# Side chains at a nanobody's interface with ClpS

The target was the ATP-dependent Clp protease adapter protein ClpS from Rhizobium.

Target sequence: MSDNDIALKPKAKVKLKLDKPKLYKVILVNDDYTPRELVIMILKAVFHMSEETGYRVMMTAHKLGSCVVVVCVRDIAETKAKEGIDLAKGMGFPLMFTTEPEE

Starting nanobody, numbered sequentially along the chain: DVQLVESGGGLVQAGGSLRLSCAASGFRDSGYVEYWGRQAPGKGREWVSGILNDEGFTAYASSVKGRFTISRDNAKNTLYLQMNNLKPEDTALYYCARILWDDHHYMYWGQGTQVTVSS

Backbone model:
């Protein structure tokens, strides 16, 4: 008779190893040409940031040269970076988002 | 067929006001960004102001902030630019533009409306 049919017995300890998926940073790169309010607008539109968070990210990139915007799986990171670049380009500005592995 | 048509330009003295309109038609109901740009004689295009359609967040170039106000009437599908305290350096062909996210950065713009500010 299978132990799993009728009676409760102590089960062998099953340990699930939780593997962290490989993640990628999306990084806003500072430039001196894109208006600050436009940078915040793009952060809100593409990355769904609040105005406050967008301001902090924009100012961090201004002061330090770059700022991490989000960490997510590769395909999403690359798609969001491209969306940010293309929205800025559509408005006439060379604003850059890059991706790199978090590890 | 998609179309953007600007109107409301004209000749005005420095310190005066104008209100530009941009009527949109034929667009699908999707996510987009709208903005006003301008081009002065012999110069490149300059972004003036933008608005996020779904949130009403507005942004302005530093040269016009405090003088220009972008707004939108969703029922009329019309974008506006209220321009106050106009200066001769505001003289340009003003155009509206729309960028559709679902169309992967497909950009539309109108033919523009001339604004001339005399001193």
């Amino acid at each position: 008779m299978s132990d799993n049919d009728i009676a409760l017995k102590p089960k062998a300890k099953v340990k699930l190893k939780l593997d962290k998926p490989k993640l990628y940073k999306v990084i806003l790169v500072n430039d001196d040409y894109t208006p600050r309010e436009l940078v915040i607008m793009i952060l809100k539109a593409v990355f769904h940031m609040s105005e406050e968070t967008g301001y902090r990210v924009m100012m961090t990139a201004h002061k330090l040269g770059s700022c991490v915007v989000v960490v997510c799986v590769r395909d999403i990171a690359e798609t969001k970076a491209k969306e940010g670049i293309d929205l800025a380009k559509g408005m006439g500005f060379p604003l850059m988002f890059t991706t790199e592995p978090e590890e | 067929d998609v179309q953007l048509v600007e109107s409301g330009g004209g000749l005005v003295q420095a310190g005066g006001s104008l209100r530009l309109s941009c009527a949109a038609s034929g667009f699908r109901d999707s996510g987009y960004v709208e903005y006003w740009g301008r081009q002065a004689p012999g110069k490149g295009r300059e972004w003036v102001s933008g608005i996020l359609n779904d949130e009403g967040f507005t942004a302005y170039a530093s040269s016009v902030k405090g003088r220009f106000t972008i707004s939108r009437d969703n029922a009329k599908n019309t974008l506006y630019l209220q321009m106050n305290n106009l200066k001769p350096e505001d003289t340009a062909l003003y155009y509206c533009a729309r960028i559709l996210w679902d169309d992967h950065h497909y950009m539309y713009w109108g033919q523009g409306t001339q604004v001339t500010v005399s001193s």

Every structure and outcome here was a computed prediction, untested by experiment.

## CDR2 and its neighbours

We begin with F57E+W101Y, which scored far below the starting design, our first running best. The binder's F57, in CDR2, had rested against target I40, M41, K44 and E51, and its W101, in CDR3, against target A45. The variant had no reliable placement on ClpS. Putting a negative charge near E51 in place of a ring may have hurt, but neither substitution was tested alone.

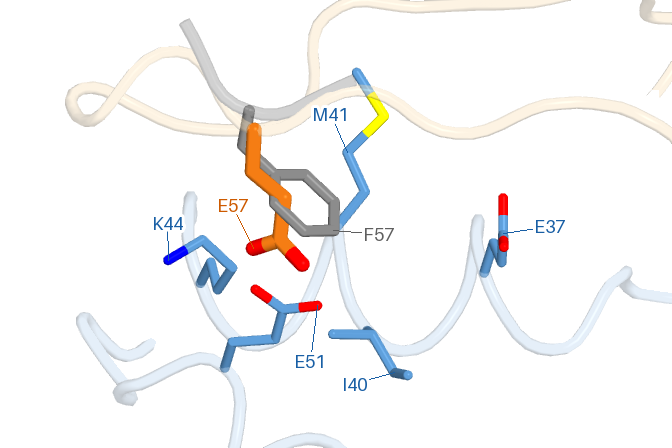
F57E laid onto the earlier pose, with the old side chain gray, the new one orange, and target E37, I40, M41, K44 and E51 blue. The close-ups each come from a single predicted structure, whose polar contacts are dashed; some don't hold up in repeat predictions, and the text doesn't count them.

With I51M+L52Y, predicted affinity fell sharply. The binder's I51 had only grazed target M41, whereas L52 had nestled against M41, K44 and A45 on a target helix. No dependable pose emerged. Tyrosine was perhaps too bulky for the leucine's place, though this pair could not separate the two effects.

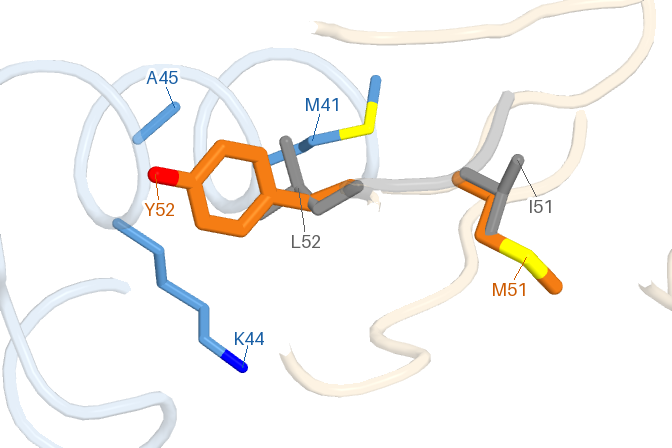
I51M+L52Y beside target M41, K44 and A45.

Y35G+L52S also landed far below the running best. In CDR1, Y35 had hydrogen-bonded to the backbone of target G90 and leaned on M91. Glycine removed that side chain, while serine left little of L52's nonpolar surface. Lost packing was a plausible cause, but the variant's position was too uncertain to inspect.

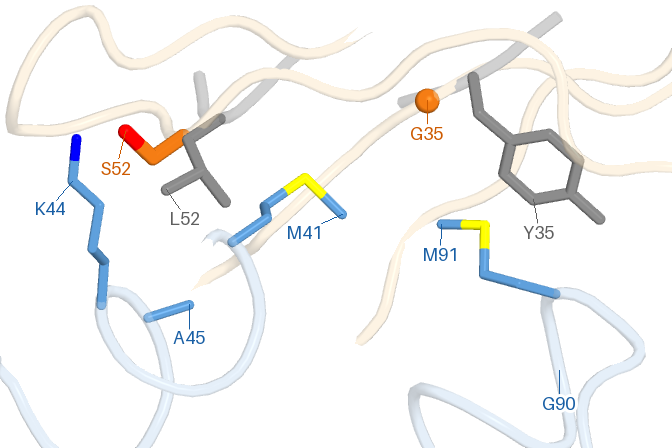
Y35G+L52S with target M41, K44, A45, G90 and M91.

Next came L52Y alone, and predicted affinity again fell steeply. This substitution was therefore enough to lose a credible pose without I51M. The space against target M41, K44 and A45 apparently suited leucine better than a large ring with a polar tip.

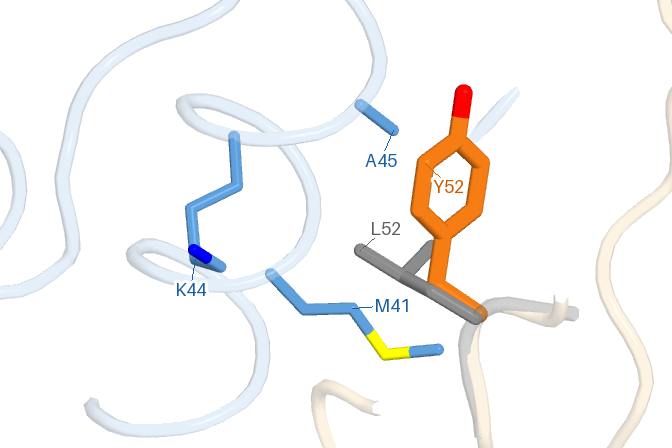
L52Y laid onto the earlier pose, near target M41, K44 and A45.

The variant L52A+A59E scored far below the start. Alanine trimmed away most of the leucine, and glutamate put a negative charge where the binder's A59 had touched target E37, itself acidic. Either lost packing or repulsion could have been responsible, and there was no trustworthy pose to help decide.

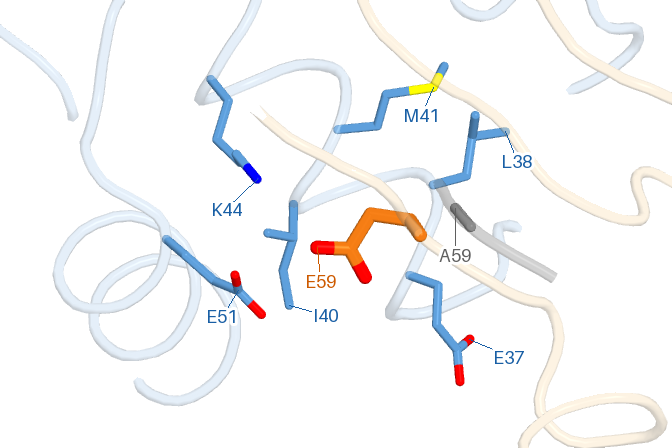
A59E among target E37, L38, I40, M41, K44 and E51.

## Around target G90 and M41

M107W left predicted affinity about where it was. This CDR3 position lay against target G90 as either methionine or tryptophan, and elsewhere the binder's V33 picked up a contact with target M41. The larger ring reached no new partner and offered no evident benefit, so M107 stayed.

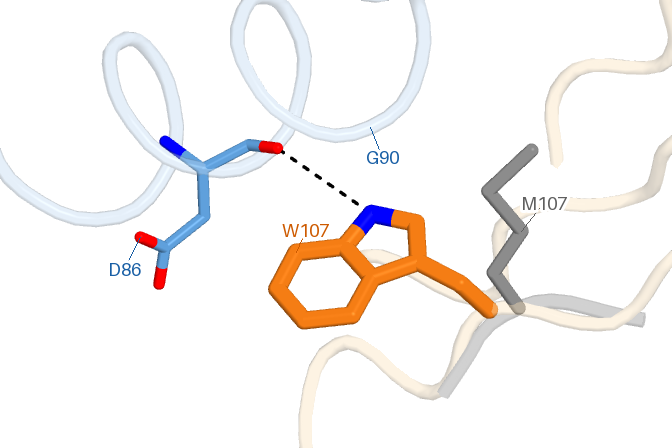
M107W next to target D86 and G90.

For E55W+F57V, predicted affinity fell a long way. The binder's E55 had formed a salt bridge with target K44, which tryptophan could not replace, and valine had much less reach than F57. Both substitutions thus changed partners of the same lysine. That may explain the result, although the modelled complex was unreliable.

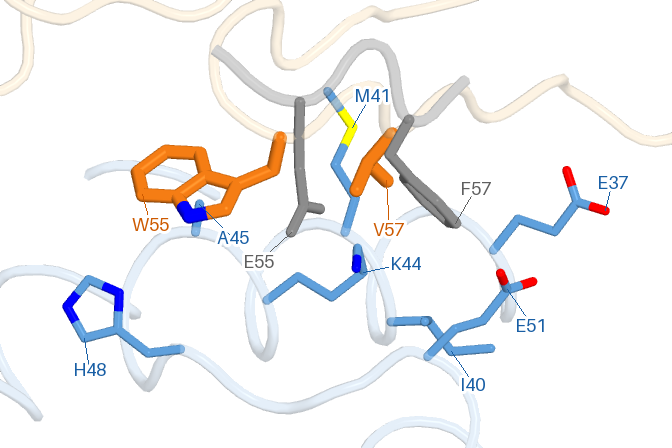
E55W+F57V laid onto the earlier pose, with target I40, M41, K44 and E51 among the residues shown.

V33L+G50I scored far below the running best. The binder's V33 had contacted target L87, and G50 had just brushed target M41. Both substitutions added bulk, so crowding was a reasonable guess, but without a convincing pose or separate tests neither could take the blame.

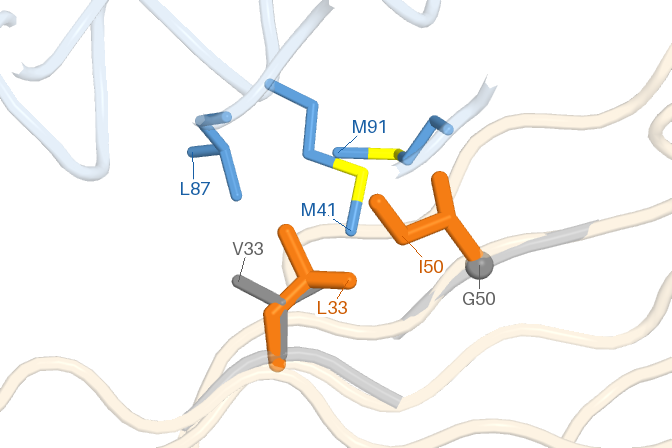
V33L+G50I laid onto the earlier pose, beside target M41, L87 and M91.

Predicted affinity fell with F57L+W101M, plainly though less drastically. Both binder positions stayed hydrophobic but lost their rings, and the placement on ClpS was again uncertain. Leucine may have preserved part of the phenylalanine's fit against target I40 and M41, though its effect could not be separated from that of W101M.

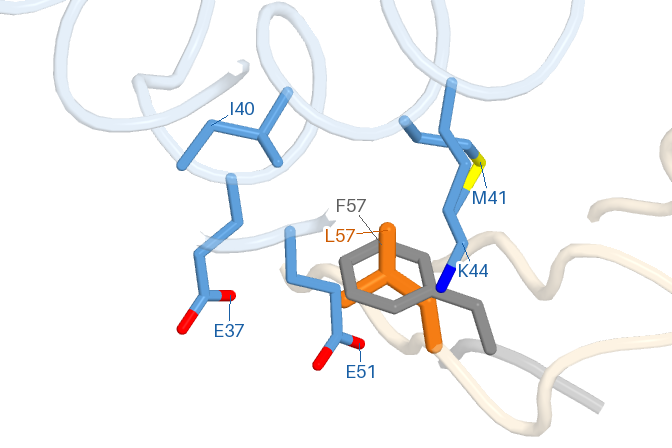
F57L facing target E37, I40, M41, K44 and E51.

L52M+F57N came in far below the start, which was still the running best. The binder's L52 and F57 had shared target M41 and K44. A flexible methionine and a small polar asparagine probably covered that helix less well, but no firm pose was available to show it.

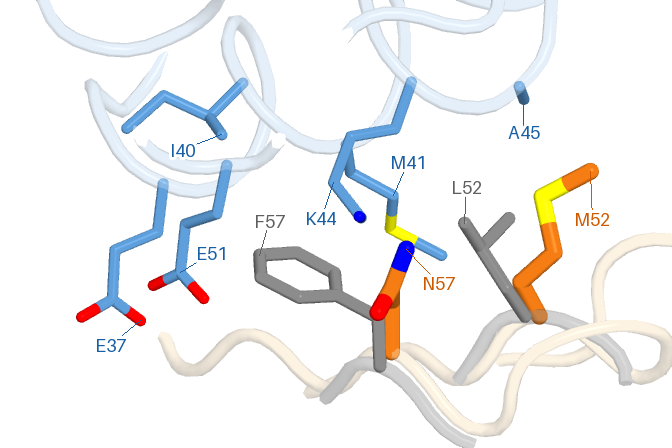
L52M+F57N laid onto the earlier pose, near target E37, I40, M41, K44, A45 and E51.

## CDR1 and CDR3

With E34A+H105L, predicted affinity rose, and the variant became the running best. Binder position 34 made no steady target contact before or after. H105 had touched target E83 and D86, hydrogen-bonding to the latter, while leucine lay against D86 and L87. The binder's Y32 also gained packing on target A45 and hydrogen bonds to its backbone and to E83, as W101 lost touch with A45. The leucine pairing may have outweighed histidine's lost hydrogen bond, but those shifts or an indirect effect of E34A could also have contributed.

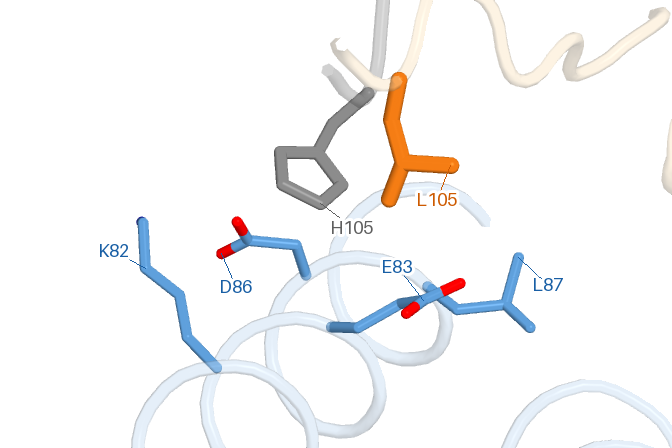
H105L alongside target K82, E83, D86 and L87.

Added to that design, G31R scored above the running best and was carried forward too. Glycine had made no lasting contact, whereas arginine hydrogen-bonded to the backbone of target A45. The binder's Y32 gave up its recently gained interactions, W101 returned to A45, and V33 reached target M91. Arginine, long and rich in hydrogen-bond donors, may have anchored CDR1 in a way that allowed better packing nearby.

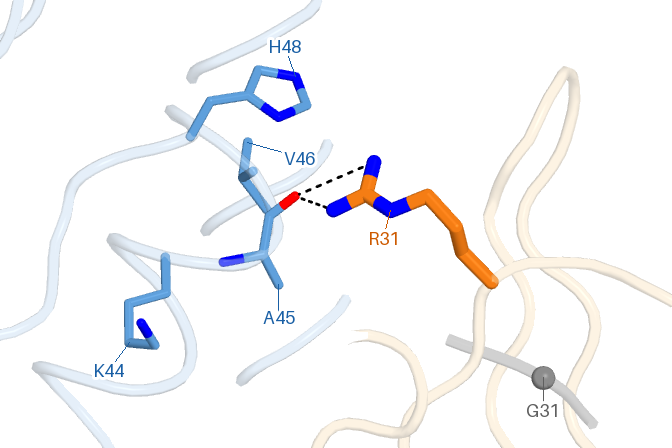
G31R with the old binder laid onto the new pose, near target K44, A45, V46 and H48.

Then came V33I+W101I, for which predicted affinity rose greatly, making it the new running best. The binder's I33 touched target M41, L87 and M91, just as valine had by then. W101 had rested on target A45 and L87, while I101 only skimmed A45. Elsewhere, binder F57, A59 and L105 gained contacts with target E37, L38 and E83, respectively, and the backbone hydrogen bond between binder Y60 and E37 disappeared. A slightly fuller side chain at 33 and a smaller one at 101 perhaps let the surfaces settle together, but the credit belonged to the pair.

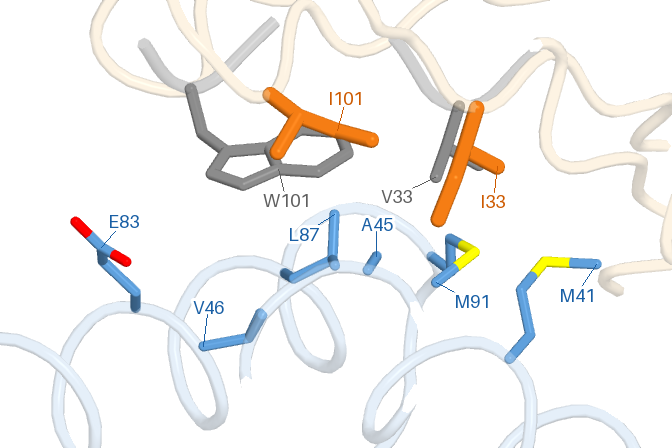
V33I+W101I amid target M41, A45, V46, E83, L87 and M91.

## Facing target K44, M41 and M91

L52I+F57D scored far below this running best. The binder's I52 kept target M41 but lost K44 and A45. D57 touched target K44 and formed a salt bridge with it, yet sat near the like-charged E51 and lacked the ring's packing on E37, I40 and M41. The new ion pair apparently could not repay the combined cost of lost packing and repulsion.

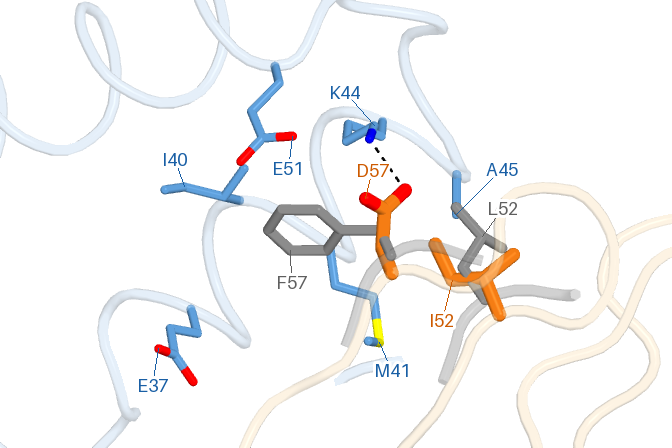
L52I+F57D against target E37, I40, M41, K44, A45 and E51.

With F57N alone, predicted affinity fell. Asparagine hydrogen-bonded to target K44 and E51 but packed only against K44, and the binder's L52 lost its own contact with that lysine. This single substitution suggested that broad coverage by a ring was worth more here than added hydrogen bonds.

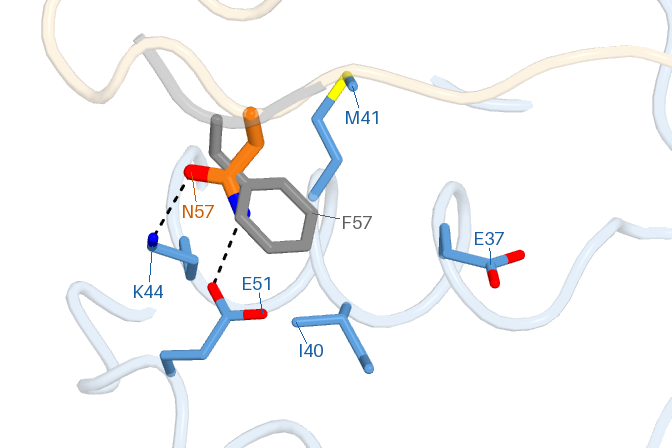
F57N beside target E37, I40, M41, K44 and E51.

Y35N scored about level with the running best and was not kept. Asparagine still touched target M91 but lacked tyrosine's hydrogen bond to the G90 backbone, while the binder's I99 gained a contact with M91. Either that bond contributed little or the new packing made up for it.

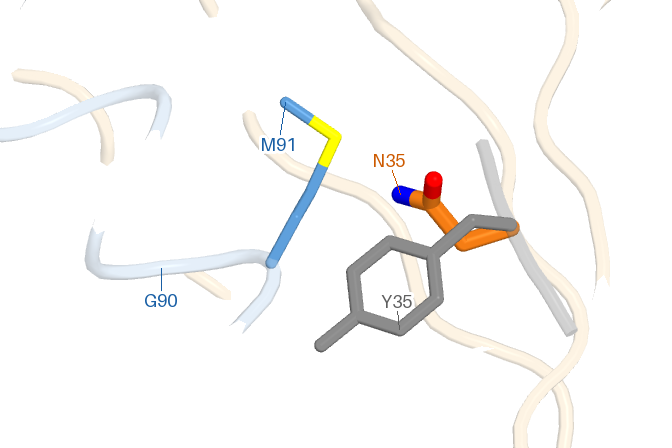
Y35N near target G90 and M91.

Under G50L, predicted affinity fell heavily. Leucine pressed against target M41, which glycine had scarcely reached. However, binder I33 lost target M91, Y35 lost its bond to target G90, and F57 lost target E37. The added bulk seemed to act as a wedge, a reading consistent with the earlier variant containing G50I.

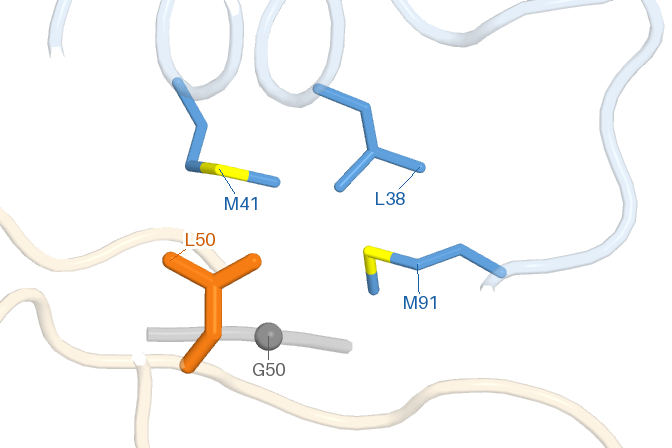
G50L with target L38, M41 and M91.

## The interface as a whole

The best design carried G31R+V33I+E34A+W101I+H105L. It scored far above the start, and its interface was predicted with confidence.

Final sequence: DVQLVESGGGLVQAGGSLRLSCAASGFRDSRYIAYWGRQAPGKGREWVSGILNDEGFTAYASSVKGRFTISRDNAKNTLYLQMNNLKPEDTALYYCARILIDDHLYMYWGQGTQVTVSS

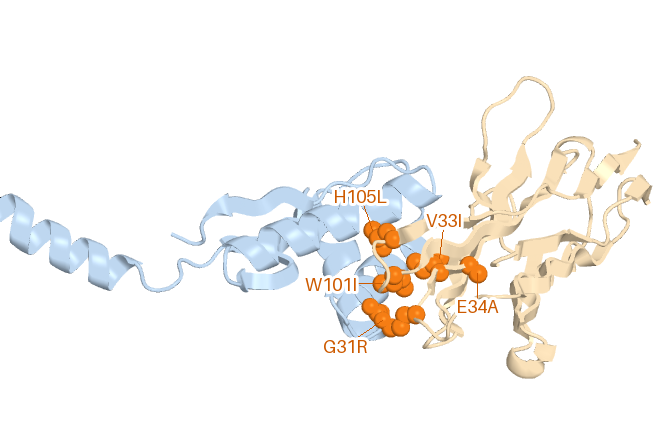
The whole final complex, with the target pale blue, the binder pale orange and side chains that differ from the start as orange spheres.

So what did ClpS want from a binder? Along the target helix bearing M41 and K44, the predictions favored leucine at binder position 52, a phenylalanine ring at 57 and a tiny glycine at 50. Around them, binder E55 and K65 formed salt bridges with target K44 and E37, and the small A59 lay against E37 and L38. The framework's W47, never varied, covered target P35, L38, M91 and F93.

Toward target L87 and M91, the predictions favored designs with aliphatic side chains at binder positions 33 and 105, accompanied by A34 and the smaller I101. They also favored R31, which reached the backbone of target A45. Binder I99 added nonpolar contact with L87 and G90, while positions 35 and 107 each tolerated the one alternative tried alone.

What the predictions disfavored was bulk at binder position 50, tyrosine at 52, and exchanging the ring at 57 for a small polar group, even one that made new hydrogen bonds.